Mutating a nanobody against a Thiomonas PIN domain protein

The target was a PIN domain-containing protein from an unclassified Thiomonas, possibly a single domain of it: MSEGWVLDSNVVLDWLVFNDASMHEPAARLRAGHARWLICPAMRVELEDVVTRPAFARRGDFGAALRALFDTRAQLLADPTTDARLRCRDVDDQVFVDLALQHRAALLLTRDRALLELAPQAAARGLRIARPDALAPIR

The starting nanobody, numbered sequentially along its chain, was: QVQLVESGGGLVRTGGSLRLSCAASGSTLDQFPVKWYRQAPGLQREWIATIFHGDDSVYASSVEGRFTGSRENEETVYLYLNNLEPEDTAVYYCEVFEVFELESYWGQGTQVTVSS

Here is the predicted structure of the unmutated complex.
Amino acid sequence: MSEGWVLDSNVVLDWLVFNDASMHEPAARLRAGHARWLICPAMRVELEDVVTRPAFARRGDFGAALRALFDTRAQLLADPTTDARLRCRDVDDQVFVDLALQHRAALLLTRDRALLELAPQAAARGLRIARPDALAPIR
Amino acid sequence: QVQLVESGGGLVRTGGSLRLSCAASGSTLDQFPVKWYRQAPGLQREWIATIFHGDDSVYASSVEGRFTGSRENEETVYLYLNNLEPEDTAVYYCEVFEVFELESYWGQGTQVTVSS
């Protein structure tokens, strides 16, 4: 079974709304089935809400496409329990590291400084926390 | 299935202007952002603009203030090239990232040549 990846909400938006170049290599790995895109209900609800708000709706009509991707390309897991093993100083980011650790993800992709600060401690637990552009191209 | 066609390129003198068009068959052009790229001879393809539905389009620093995109109808996205310089000589491409299939669609390109 391929390794699991968690993407924070801004990384997903960079990927799908902005088609950001930093996500080209990570997205290729996900499309090829070399990694599994892990989500939970709380993350799904947040992203579906965000892309329908005026600030994002003026950028494109993403709602139906996002729902289809969640149904066909992501693996929906249960929301993480409240027993956090690593504390993030930004409470809004806690769900990403909790999901990643509780479901034994290999990678958490983020640009958030609060999550990146946990990288040494996460590595000790088998989780890599990195920016999207830190991934090497697939050969 | 989406096909993109760029048009509006040509030969223009330094300081001149052109209007490029990106047109799509199918419906994805009005759903998703359109990006513009250019490729000069012997160089890598360079991103130059992302044209959103609203007024918050973004531009590369090399063209900001000179190039402006607009969505004047559902079928076509425009890129207005002003104050052109010889360094702007390139083939210009448009791209749409189709989110349902996670696929990029590209046009064949339109040549812009800026003479001294």

Every structure and outcome here was computed from a predicted complex, and none was measured.

The first step, Val58Asp + Phe97His + Phe100Leu, probably enhanced recognition of the target, per the model. In CDR2, Val58 had made no steady contact, whereas Asp58 formed a salt bridge with target Arg59. In CDR3, His97 kept the phenylalanine's packing on target Trp15 and added a hydrogen bond to it. Leu100 shifted from target Ala64 and Ala65 toward Leu69, staying on Ala68. No single mutation could be credited, and all three entered the template, the best design so far.

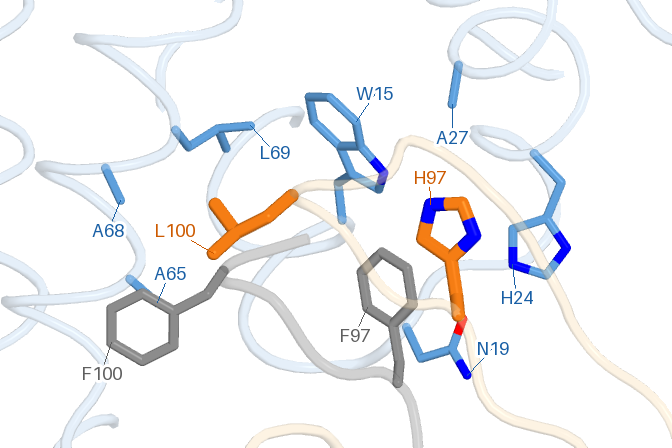
Phe100Leu and Phe97His near target Trp15, Asn19, Ala68 and Leu69, with old side chains gray, new ones orange and target residues blue. Here and below, any dashes link polar atoms that lie close in one sampled model; the text goes by what most predictions agree on, which may be fewer bonds.

Taken together, Phe52Trp + Ser104Arg appeared to disfavor binding strongly, and the model could not place the variant reliably. Phe52 had rested against target Phe18 and Arg59, and Ser104 had hydrogen-bonded to target His24. Either larger replacement may have crowded its site. The template was kept.

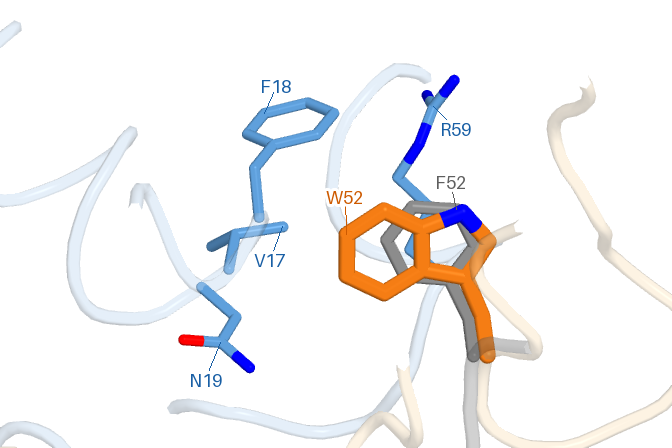
Phe52Trp, overlaid on the template's pose, near target Phe18 and Arg59.

Next came Gly54Tyr + Leu100Glu, predicted to be a far worse binder, with no dependable pose. Gly54 had bonded backbone to backbone with target Arg59, where a ring may not fit. Glutamate also put a charge where Leu100 had touched the nonpolar target residues Ala68 and Leu69.

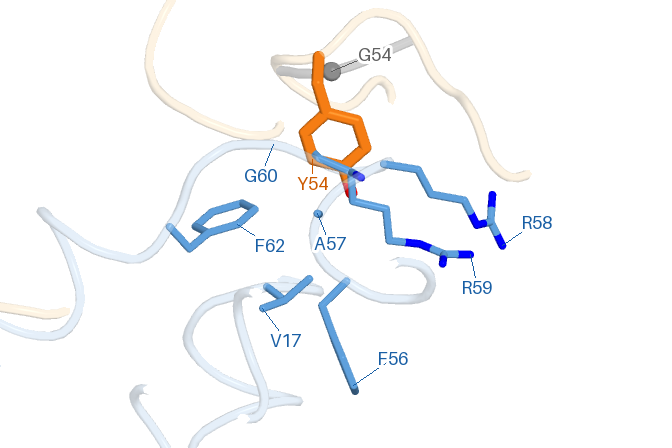
Gly54Tyr, overlaid on the template's pose, near target Arg58, Arg59 and Gly60.

The Pro33Gln + Asp55Gly + Ser104Thr variant was expected to bind much worse, and its position was uncertain. In the template, Pro33 of CDR1 lay against target Asn19, Asp55 shared a backbone hydrogen bond with target Arg58, and Ser104 bonded to target His24. Glycine may have loosened CDR2, but the culprit could not be identified.

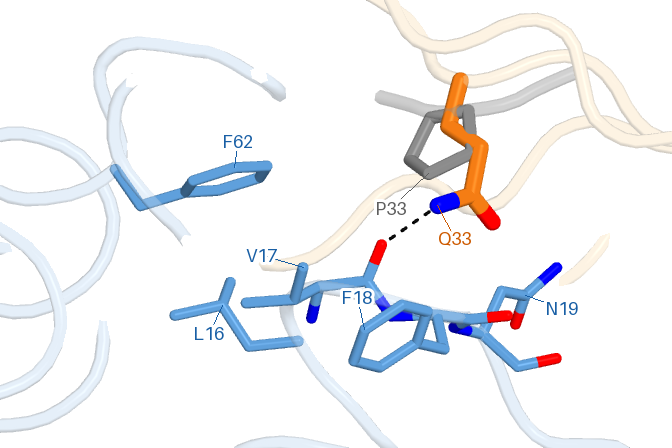
Pro33Gln near target Val17, Phe18, Asn19 and Phe62.

With Asp56Glu + Ser104Asn, the predicted interaction benefited. Asp56 had formed salt bridges with target Arg58 and Arg59. The longer Glu56 kept the Arg58 bridge, lay along both arginines and gained a backbone hydrogen bond to Arg58. Asn104 retained serine's bond to target His24 and also reached target Asn19, plausibly because an amide can bridge polar partners. Both mutations joined the template.

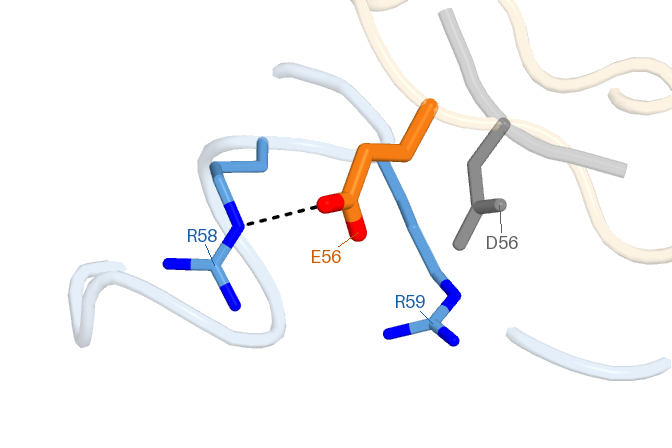
Asp56Glu beside target Arg58 and Arg59.

Per the model, Asp55Glu + Asp58Gly + Glu95Asp probably impaired recognition severely, leaving no trustworthy pose. Glycine removed the charge that had paired with target Arg59, and the shorter Asp95 may have fallen short of Glu95's hydrogen bond to target Asn19. Lengthening residue 55 might also have disturbed its backbone bond to target Arg58.

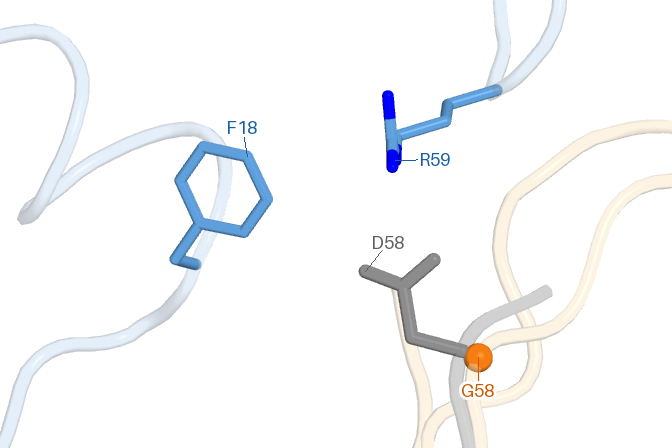
Asp58Gly, overlaid on the template's pose, near target Phe18 and Arg59.

As a set, Asp58Tyr + Glu95Tyr + Leu102Arg appeared to weaken predicted binding greatly, and no clear pose emerged. Rings replaced the acids that had engaged target Arg59 and Asn19. Leu102 had nestled among target Trp15, Leu30, Arg31 and Arg73, so arginine there plausibly brought like charges together.

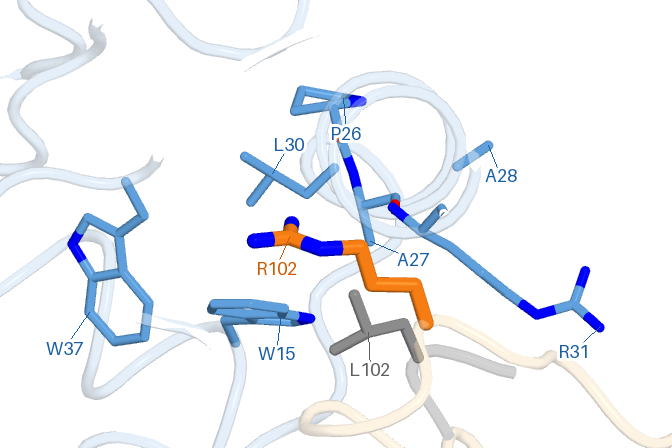
Leu102Arg, overlaid on the template's pose, near target Trp15, Leu30 and Arg31.

The following step, Pro33Gln + Leu100Thr, gave what was predicted to be a better binder. Pro33 had by now been touching target Phe62, whereas Gln33 hydrogen-bonded to the backbone of target Val17. The smaller Thr100 kept leucine's contacts with target Ala68, Leu69 and Arg73 and added Ala65. This may have let CDR3 settle closer, since Leu102 gained target Ala27 and Leu69. Binder Asp58 lost its salt bridge, which was apparently dispensable here. Both mutations entered the template, showing that Pro33Gln, part of an earlier setback, could work in different company.

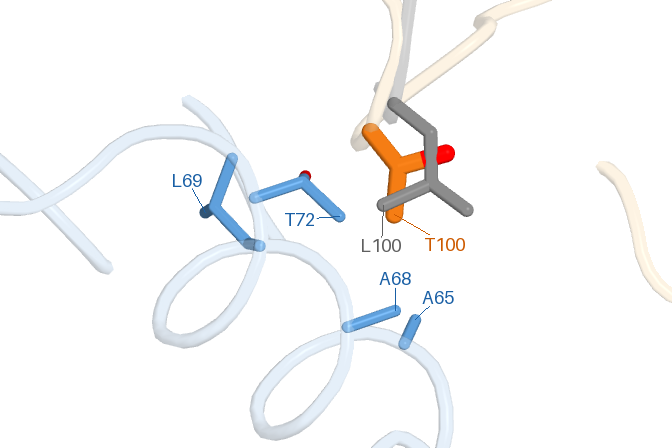
Leu100Thr near target Ala65, Ala68, Leu69 and Thr72.

The Thr100Leu + Glu103Leu variant was modelled as binding far worse. Restoring leucine at 100 gave up target Ala65, and binder Leu102 lost target Leu69. Leu103 still lay against target Arg31 but could not form glutamate's salt bridge with it. Both losses may have contributed.

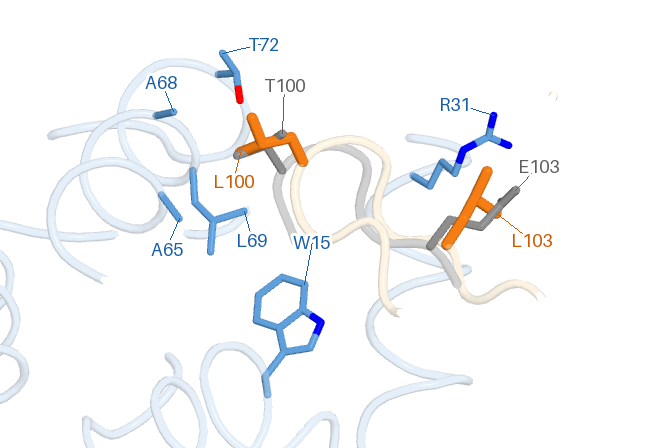
Thr100Leu and Glu103Leu near target Arg31, Ala65, Ala68 and Leu69.

With Ser57Val + Glu103Leu, the predicted interaction suffered. Neither serine nor valine at 57 touched the target steadily. Residue 103 again lost its salt bridge to target Arg31, although binder Glu101 picked one up, and binder His53 lost target Gly60 and Asp61. The repeated decline suggested that 103 favored an acid, though that mutation was never tested alone.

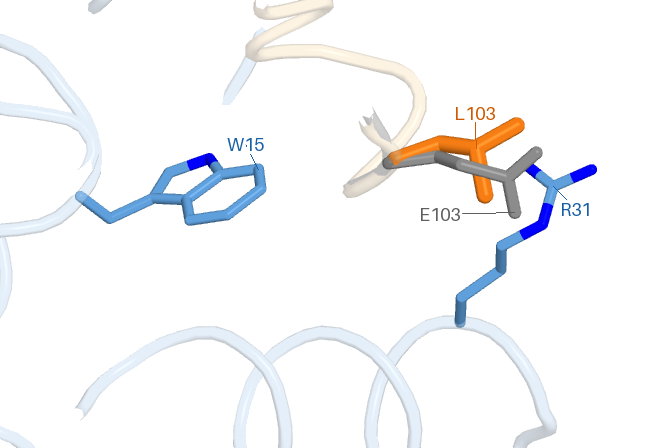
Glu103Leu near target Trp15 and Arg31.

Per the model, Gly54Arg + Asp55Ser probably damaged recognition badly, and the variant could not be placed with confidence. These CDR2 residues had made backbone hydrogen bonds with target Arg59 and Arg58, respectively. Adding a positive charge and removing a negative one beside those arginines was plausibly repulsive.

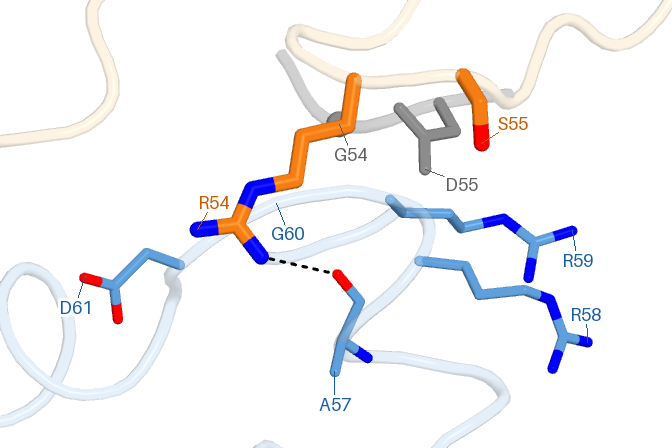
Gly54Arg and Asp55Ser near target Arg58, Arg59 and Gly60.

Taken together, Asp58Asn + Leu102Ile appeared strongly unfavorable to predicted binding, with no reliable pose. Asp58 now only grazed target Arg59, whereas Leu102 fitted among target Trp15, Ala27, Leu30, Arg31, Leu69 and Arg73. Isoleucine branches nearer the backbone and may have suited that pocket poorly, although the lost charge at 58 could also have mattered.

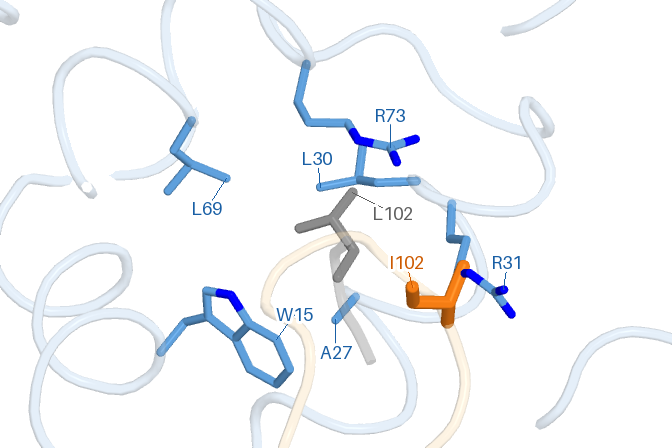
Leu102Ile, overlaid on the template's pose, near target Trp15, Ala27, Leu30 and Leu69.

Then came Gly54Val + Val99Leu, predicted to be a much poorer binder, its placement unresolved. Gly54 had held a backbone bond to target Arg59. Val99 had touched target Leu16 and Leu69 while its backbone bonded to target Trp15. Extra bulk at either position may have pushed these close partners apart.

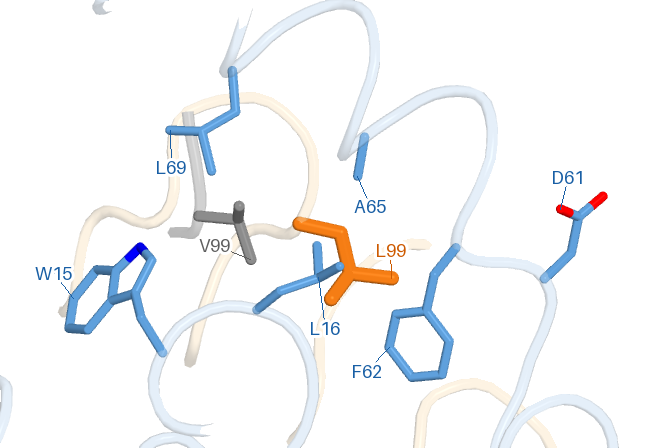
Val99Leu, overlaid on the template's pose, near target Trp15, Leu16 and Leu69.

The His97Asn + Glu98Pro variant was expected to bind far worse and had no convincing pose. His97 had packed against, and hydrogen-bonded with, both target Trp15 and Asn19, a combination that asparagine might not manage without a ring. Glu98 had only brushed target Trp15, but proline could have distorted CDR3.

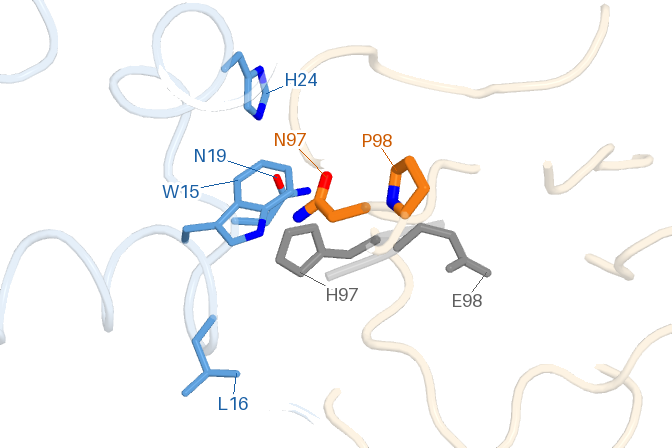
His97Asn and Glu98Pro, overlaid on the template's pose, near target Trp15 and Asn19.

With Glu95Asn + Leu102Met, the predicted interaction suffered greatly. Asn95 preserved the hydrogen bond to target Asn19, and Met102 kept leucine's neighbors except target Leu69. Elsewhere, binder His53 lost its bonds to target Arg59 and Asp61, and binder His97 its bond to Asn19. The modest changes at the mutated sites did not readily explain so large a drop.

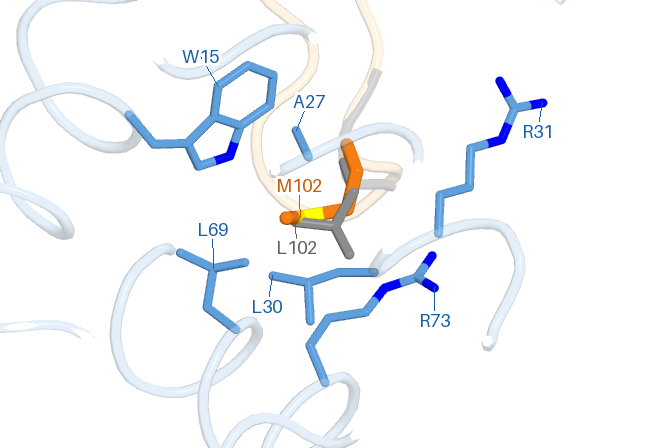
Leu102Met near target Trp15, Ala27, Leu30 and Leu69.

Per the model, Lys35Asn + Tyr105His probably impaired recognition sharply. Lys35 in CDR1 had hydrogen-bonded to the backbone of target Phe18 and Asn19, whereas the shorter Asn35 scarcely reached Asn19. Residue 105 made no steady contact in either form, so the loss of lysine's reach was the likelier cause.

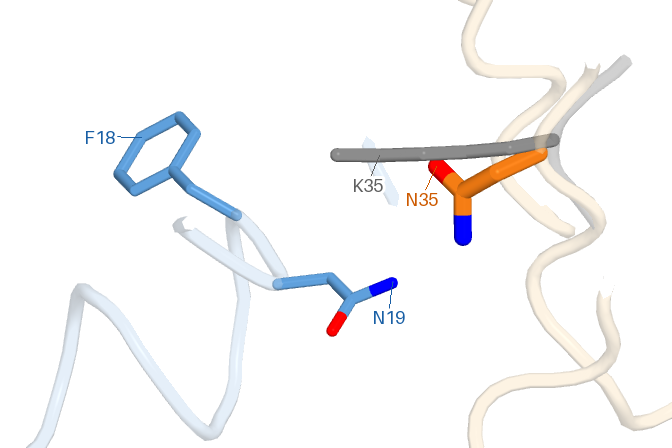
Lys35Asn near target Phe18 and Asn19.

As a group, Gly54Ser + Thr100Leu + Glu103Leu appeared to lower predicted binding substantially. Where glycine had bonded to target Arg59, Ser54 bonded to the backbone of both Arg58 and Arg59, but binder His53 lost target Arg59, Gly60 and Asp61. Leu100 again gave up target Ala65, and Leu103 the salt bridge to target Arg31. That pair had already fared very poorly, so serine's own effect remained unclear.

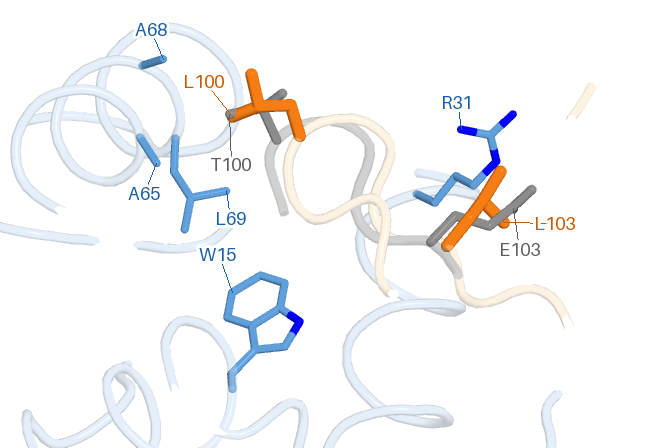
Thr100Leu and Glu103Leu near target Trp15, Arg31, Ala65 and Leu69.

The best design was the template from the eighth step, carrying Pro33Gln + Asp56Glu + Val58Asp + Phe97His + Phe100Thr + Ser104Asn. It had a confidently modelled interface and was predicted to bind far better than the start: QVQLVESGGGLVRTGGSLRLSCAASGSTLDQFQVKWYRQAPGLQREWIATIFHGDESDYASSVEGRFTGSRENEETVYLYLNNLEPEDTAVYYCEVHEVTELENYWGQGTQVTVSS

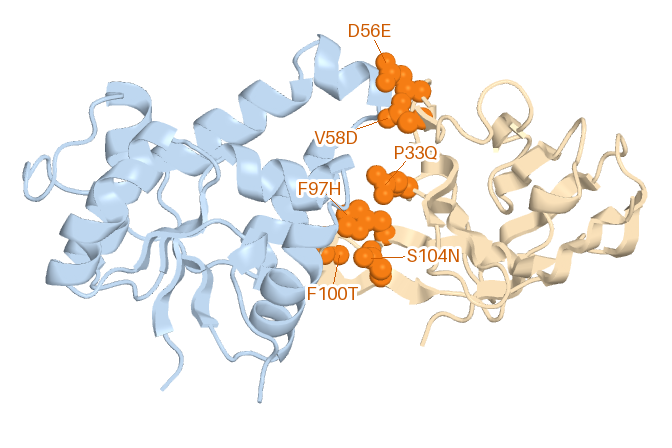
The whole final complex, with the target pale blue, the binder pale orange and side chains that differ from the start as orange spheres.

Because mutations always came in groups, the preferences of individual positions remained inferences. The predictions favored compact side chains where CDR3 met the target's helices: Val99 against target Leu16 and Leu69, Thr100 against target Ala65 and Ala68, and Leu102 in the pocket beside target Trp15. Along target Val17, Phe18, Asn19 and His24, they favored polar binder residues with enough reach to hydrogen-bond, namely Gln33, Lys35, Glu95, His97 and Asn104, with Phe52 providing aromatic packing. They also favored acids facing the target's arginines: Glu56 at Arg58 and Arg59, Glu101 at Arg73, and Glu103 at Arg31. Binder His53, Gly54 and Asp55 held the target's Arg58 to Asp61 stretch largely through backbone bonds. The predictions argued against bulk at binder position 54, positive charge near the target's arginines, shortening Lys35, removing the acid at 103, and even conservative replacements for Leu102.